The target was a bacterial DUF4926 domain-containing protein.

Target sequence: MPELFDVVELTVDIPEHGLCAGMQGTIVHCHSGSYEAEFSNGAGETLDFLSLVPEQFIVVWRARTKSWVPLRERIAVLMDRLPEEAEREILDLAYILHARKHQSLTRRDAV

Starting minibinder sequence: NHGLNIKIFGEFIIIRAPGGLKVILVRISKEEFKARVRSRKGIDLYDIDLKNLEEDLRAIKDVPDYVIDELIKFARRVAQ

Folding the sequences together gives this model.
Amino acid sequence: MPELFDVVELTVDIPEHGLCAGMQGTIVHCHSGSYEAEFSNGAGETLDFLSLVPEQFIVVWRARTKSWVPLRERIAVLMDRLPEEAEREILDLAYILHARKHQSLTRRDAV
Amino acid sequence: NHGLNIKIFGEFIIIRAPGGLKVILVRISKEEFKARVRSRKGIDLYDIDLKNLEEDLRAIKDVPDYVIDELIKFARRVAQ
Repeated sequence: MPELFDVVELTVDIPEHGLCAGMQGTIVHCHSGSYEAEFSNGAGETLDFLSLVPEQFIVVWRARTKSWVPLRERIAVLMDRLPEEAEREILDLAYILHARKHQSLTRRDAV
Repeated sequence: NHGLNIKIFGEFIIIRAPGGLKVILVRISKEEFKARVRSRKGIDLYDIDLKNLEEDLRAIKDVPDYVIDELIKFARRVAQ
């Protein structure tokens, strides 16, 4: 659950505020079911704060533990928001990456 | 004022200062504030009791006094 001073990363574009998926902000206020976050860009420009719902972001850094959220936890949150077809695509990619690490001699022997 | 960028949004203040310093102070209750300090050394969190406001804010590490002064001014204003 998102908490005060957590860092969040957008999972959607918010074009009316000039924000894109992947941009990060800091939670400055928590409401029931919504969170206000302050965003700024790398050019030093301060953007306005926005009220966000949990489906618009993932937590990437936790204030409570002062630690980064592990990538596997971020992936799990995103998978819970995806249809089964997308989850299968992710699994297929995982198989490809797993096989690449193995550097199979099987491919050579299959000639 | 030393190149400070100060934004105030009701019950919170955000100060950006040279050298990558970012300080957020938020009022969380009638008697309590919380501070998040990002500096070159990392991120530190502080609990600030209104009854010890100046002492608690002055105890924040790696933040220049002129930034602490702005935090104190903000906190006193919102506590009125």

All structures and binding outcomes described here were computed, not measured experimentally.

## Trial 1

The starting binder received three mutations: Phe12 to Met, Arg36 to Thr and Ile43 to Val. Phe12 had contacted target Val28 and Phe49, and Ile43 target Trp61. Arg36 had lain against target Phe5 and Thr26, hydrogen bonding to the Phe5 backbone.

Predicted affinity following these mutations turned out higher, and the variant became the baseline. Met12 kept the same partners, Thr36 touched only target Phe5, and Val43 added target Val7 and Trp68. Binder Lys22 and Arg38 gained hydrogen bonds to target Thr26 and Gln24, respectively. The binder may have settled more closely, although no single mutation could be credited.

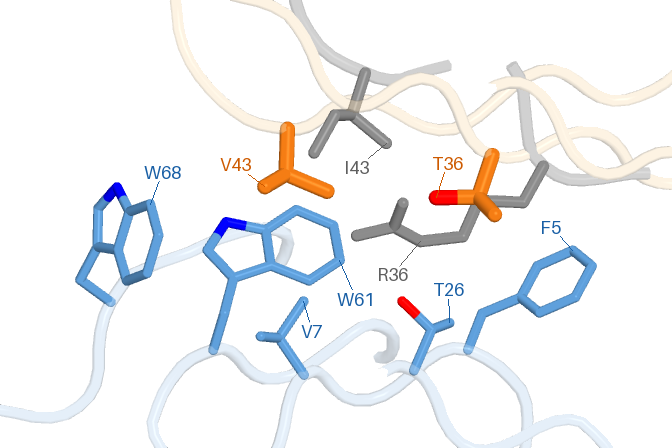
Arg36 to Thr and Ile43 to Val, with old side chains in gray, new ones in orange, and target Phe5, Val7, Thr26, Trp61 and Trp68 in blue. In every panel, a dashed line is a polar contact in that particular model; some don't hold up in repeat predictions, and the text doesn't count them.

## Trial 2

The binder mutations were Thr36 to Lys, Val43 to Ile and Asp44 to Glu. Thr36 had touched target Phe5, and Val43 target Val7, Trp61 and Trp68, while Asp44 had grazed target Trp61 and Lys66.

When these were applied, predicted binding stayed roughly flat, and the baseline was kept. Lys36 hydrogen bonded to the target Phe5 backbone and Glu44 formed a salt bridge with target Lys66. However, Ile43 retained only target Trp61, and binder Lys22 lost its bond to target Thr26. Gains and losses plausibly cancelled.

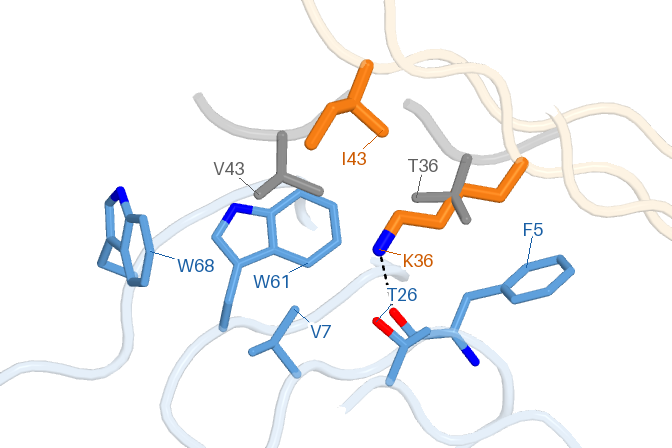
Thr36 to Lys and Val43 to Ile, beside target Phe5, Val7, Trp61 and Trp68.

## Trial 3

Binder Val43, which sat against target Val7, Trp61 and Trp68, was mutated to Phe.

Once Phe was introduced, the design became a far weaker predicted binder and was set aside. No reliable complex was modelled, possibly because the ring was too bulky to fit beside the target tryptophans.

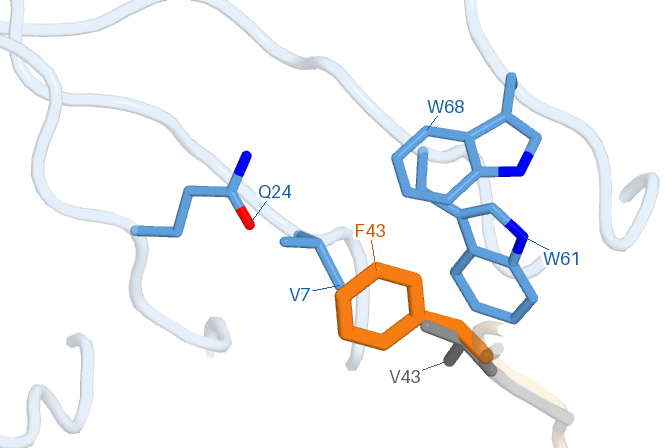
Val43 to Phe, with target Val7, Gln24, Trp61 and Trp68.

## Trial 4

Binder Arg38, a fourth-strand residue hydrogen bonded to target Gln24, was mutated to Val.

Computed affinity turned out much lower, and the baseline stood. The binder could not be placed with confidence. A short, nonpolar side chain could not replace the bond to target Gln24, which may have helped anchor the binder.

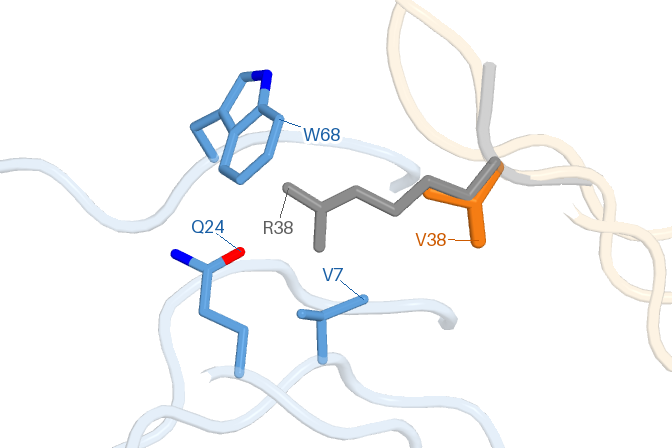
Arg38 to Val, with target Val7, Gln24 and Trp68.

## Trial 5

Binder Asp44, in marginal contact with target Trp61 and Lys66, was mutated to Ser.

With this mutation applied, modelled binding went down, and Asp was retained. Ser44 made no persistent contact. Lost attraction to target Lys66 was one possibility, but the contacts did not clearly explain the decline.

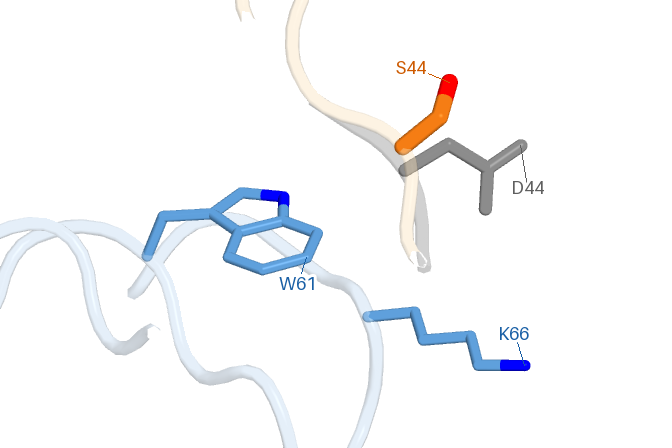
Asp44 to Ser, near target Trp61 and Lys66.

## Trial 6

Binder Ile14, on the second strand and resting against target Glu38, was mutated to Val.

Once Val was in place, the design was predicted to bind more tightly and became the baseline. Val14 kept target Glu38 and added target Thr46 and Phe49. The smaller side chain probably let the strand approach more closely while preserving the β-branching that suits a sheet.

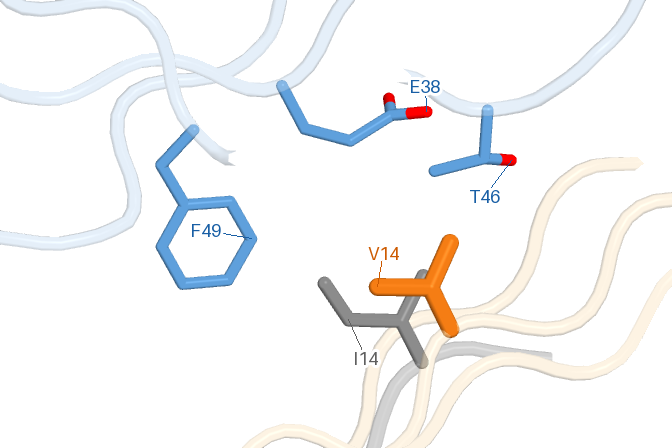
Ile14 to Val, with target Glu38, Thr46 and Phe49.

## Trial 7

Binder Lys22, on the third strand, was mutated to Ser. It had formed a salt bridge with target Glu38 and a hydrogen bond with target Thr26.

Expected affinity following the mutation was far lower, and it was not kept. No dependable binding geometry emerged. Ser lacked both the charge and the reach of Lys, and presumably could not link the two target residues.

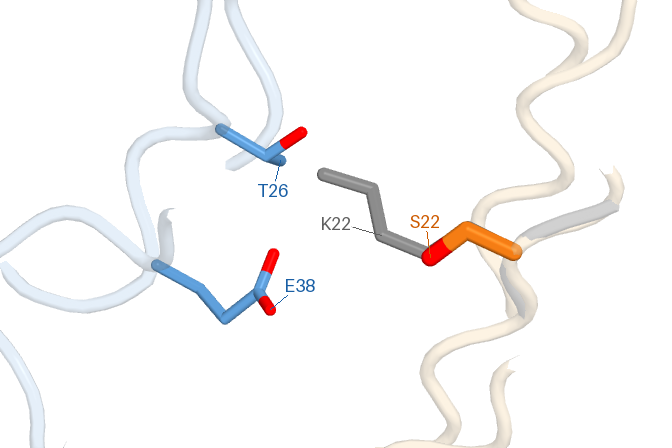
Lys22 to Ser, overlaid on the baseline pose, with target Thr26 and Glu38.

## Trial 8

Binder Thr36, whose only partner was target Phe5, was mutated to Phe.

When this was applied, predicted binding went up, giving a new baseline. Phe36 covered target Phe5, Val7 and Thr26, while binder Val43 gave up its contact with target Val7. The ring likely buried this largely nonpolar patch more fully than Thr had.

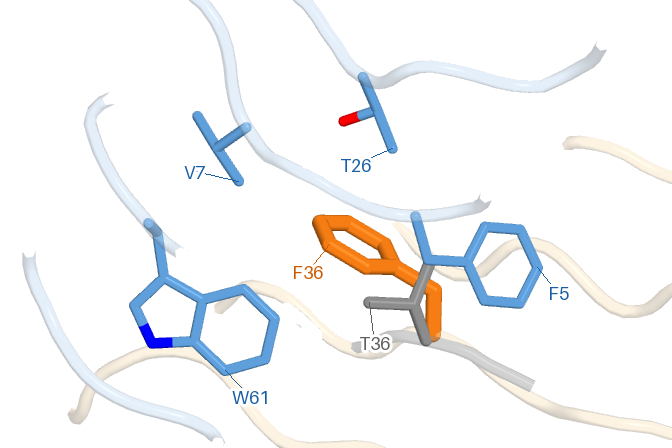
Thr36 to Phe, with target Phe5, Val7, Thr26 and Trp61.

## Trial 9

The binder received Arg16 to Ser, Val26 to Phe and Arg38 to Asn. Arg16 had formed a salt bridge with target Glu38 and hydrogen bonds with target Ser40 and Thr46. Val26 had touched target Phe5, and Arg38 had bonded to target Gln24.

With all three introduced, the design became a much weaker binder in the model and was dropped. Its position on the target shifted. Phe26 still met target Phe5, but Ser16 made only glancing contacts and Asn38 none that lasted. Losing both arginines was a plausible cause, consistent for Arg38 with trial 4.

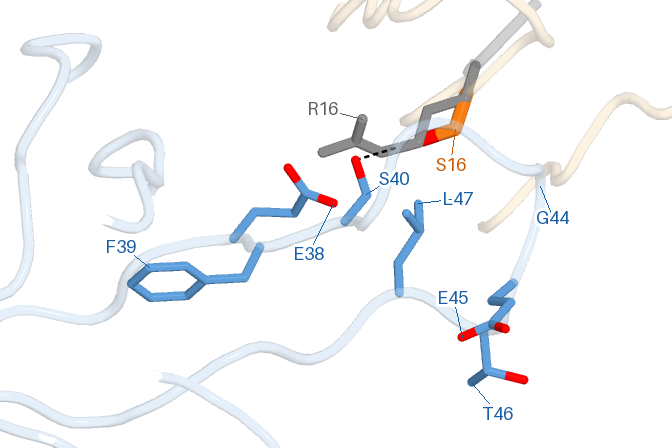
Arg16 to Ser, near target Glu38, Ser40, Gly44 and Thr46.

## Trial 10

Arg16 to Asn, Lys22 to Asn and Ile24 to Trp were combined in the binder. Both basic residues had paired with target Glu38, and Ile24 had contacted target Phe5 and Thr26.

Predicted affinity turned out far lower, leaving the baseline unchanged. No convincing complex was obtained. Removing both charged partners of target Glu38 probably contributed, although crowding by Trp24 could not be excluded.

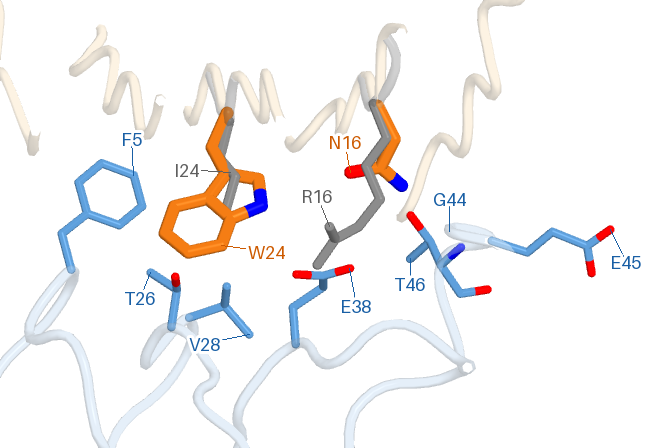
Arg16 to Asn and Ile24 to Trp, overlaid on the baseline pose, with target Phe5, Thr26, Glu38 and Thr46.

## Trial 11

The binder mutations were Asn5 to Asp, Ile24 to Leu and Phe36 to Trp. Asn5 had hydrogen bonded to target Thr46. Ile24 and Phe36 had shared target Phe5 and Thr26, with Phe36 also reaching target Val7.

When these were applied, computed binding fell sharply, and none was kept. Trp36 preserved the contacts of Phe, but Asp5 had no stable partner, Leu24 lost target Phe5, and binder Lys7 and Lys22 lost hydrogen bonds. These modest changes in charge and shape may together have disturbed the fit.

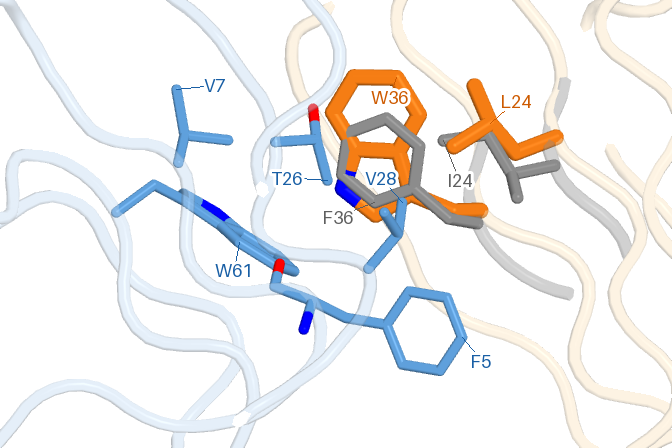
Phe36 to Trp and Ile24 to Leu, with target Phe5, Val7 and Thr26.

## Trial 12

The binder received Asn5 to His, Arg16 to Glu and Val43 to Tyr. Asn5 had engaged target Thr46; Arg16 target Glu38, Ser40 and Thr46; and Val43 target Trp61 and Trp68.

Once mutated, the design became a far weaker predicted binder and was discarded. His5 touched target Gly44, and Glu16 placed a negative charge near target Glu38. Tyr43 hydrogen bonded to target Gln24, while binder Arg38 lost its own bond there. Charge repulsion and bulk at binder position 43 were both plausible causes.

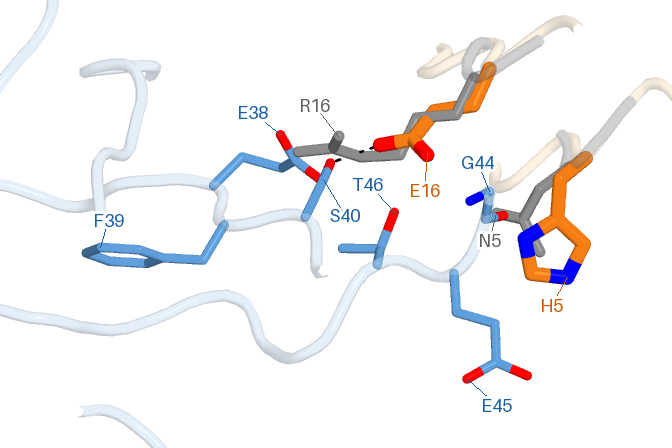
Arg16 to Glu and Asn5 to His, near target Glu38, Ser40, Gly44 and Thr46.

## Trial 13

Lys22 to Glu, Ile24 to Val and Ala35 to Glu were made in the binder. Lys22 had linked target Thr26 and Glu38, Ile24 had touched target Phe5 and Thr26, and Ala35 had brushed target Phe5.

Modelled affinity turned out much lower, and the baseline stood. The binder had no well-defined placement. Charge reversal beside target Glu38 was a likely contributor, given the sensitivity of binder Lys22 in trial 7.

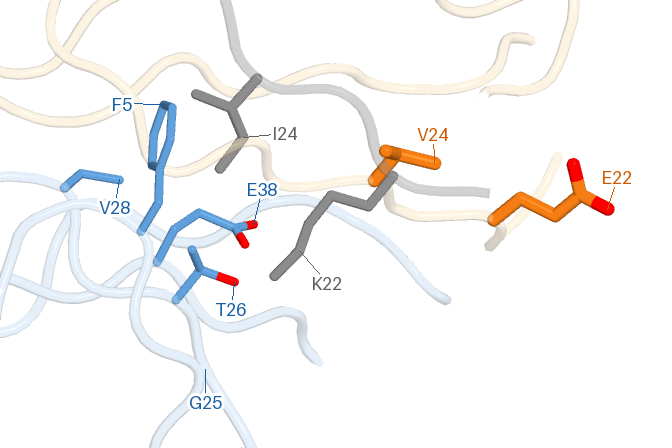
Lys22 to Glu and Ile24 to Val, overlaid on the baseline pose, with target Phe5, Thr26 and Glu38.

## Trial 14

Binder Val26, which lay against target Phe5, was mutated to Ala.

With Ala substituted, predicted binding stayed about level, and Val was retained. Ala26 scarcely reached target Phe5, while binder Phe36 gained target Trp61 and binder Asp44 lost a salt bridge it had by then formed with target Lys66. The Val26 contact was perhaps minor, or offset by these adjustments.

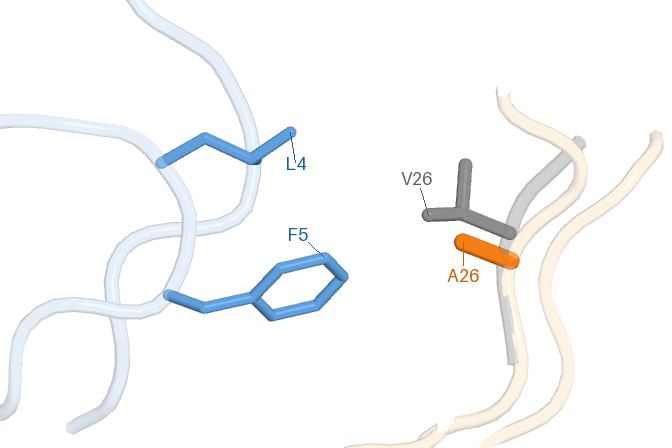
Val26 to Ala, beside target Leu4 and Phe5.

## Trial 15

The binder mutations were Phe9 to Lys, Met12 to Ile and Val43 to Ile. Phe9 had contacted target Phe49, Met12 target Val28 and Phe49, and Val43 target Trp61 and Trp68.

Once these were introduced, the design became a tighter predicted binder and the new baseline. Lys9 stayed against target Phe49 and added a salt bridge with target Glu36, while both isoleucines kept their predecessors' partners. Binder Lys7 and Ile24 gained packing against target Phe49 and Val28, respectively. The new charge pair may have helped, but its effect was not isolated.

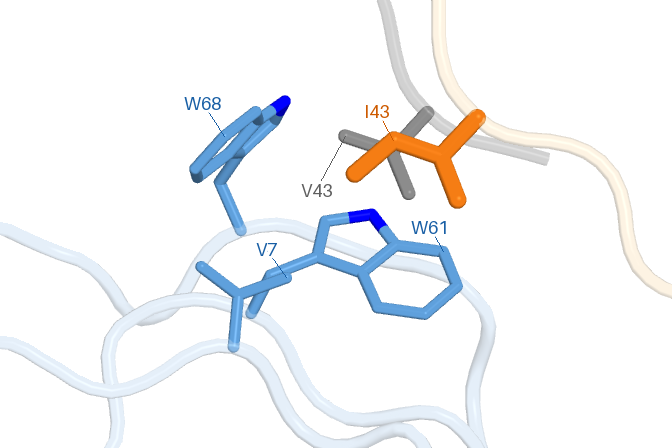
Val43 to Ile, with target Val7, Trp61 and Trp68.

## Trial 16

The binder received Ile12 to Arg, Lys22 to Ala and Phe36 to Tyr. Ile12 had contacted target Val28 and Phe49; Lys22 target Thr26 and Glu38; and Phe36 target Phe5, Val7 and Thr26.

Computed affinity following these mutations was lower, and they were not adopted. Tyr36 kept the ring's contacts, and Arg12 lost target Phe49 but formed a salt bridge with target Glu36. Ala22 made no lasting contact, and binder Arg38 lost its bond to target Gln24. Removing Lys22 probably hurt, although the decline was milder than in trial 7, perhaps through partial compensation.

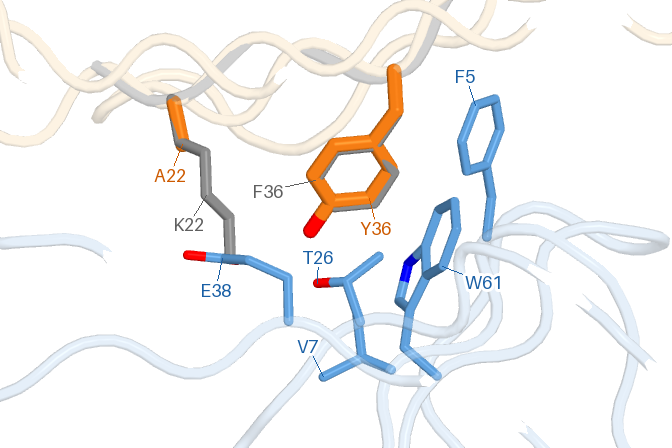
Phe36 to Tyr and Lys22 to Ala, with target Phe5, Val7, Thr26 and Glu38.

## Final design and target preferences

The best design came from trial 15 and incorporated trials 1, 6 and 8. It was predicted to bind far better than the start. Its net mutations were Phe9 to Lys, Phe12 to Ile, Ile14 to Val and Arg36 to Phe.

Final sequence: NHGLNIKIKGEIIVIRAPGGLKVILVRISKEEFKAFVRSRKGIDLYDIDLKNLEEDLRAIKDVPDYVIDELIKFARRVAQ

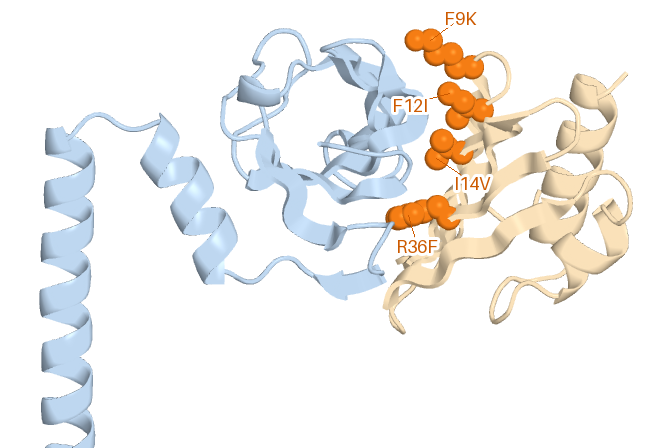
The final complex, with the target in pale blue, the binder in pale orange and side chains differing from the start as orange spheres.

The predictions favored binder strands that combined fitted nonpolar packing with long, basic side chains. Binder Lys22 and Arg16 paired with target Glu38, binder Arg38 bonded to target Gln24, and binder Lys9 paired with target Glu36. Single mutations supported the importance of Lys22 and Arg38, whereas Arg16 and Lys9 were tested only in combinations.

For packing, the predictions favored Phe at binder position 36, over target Phe5, Val7 and Thr26, and Val at position 14, near target Glu38 and Phe49. Val or Ile at binder position 43 suited target Trp61 and Trp68. Binder Ile12, Ile24 and Leu45 extended the nonpolar surface, and position 26 tolerated Ala. The predictions disfavored short or acidic replacements for the basic residues facing target Glu38, as well as loss of Arg38, an aromatic ring at position 43 and Ser at position 44 of the binder.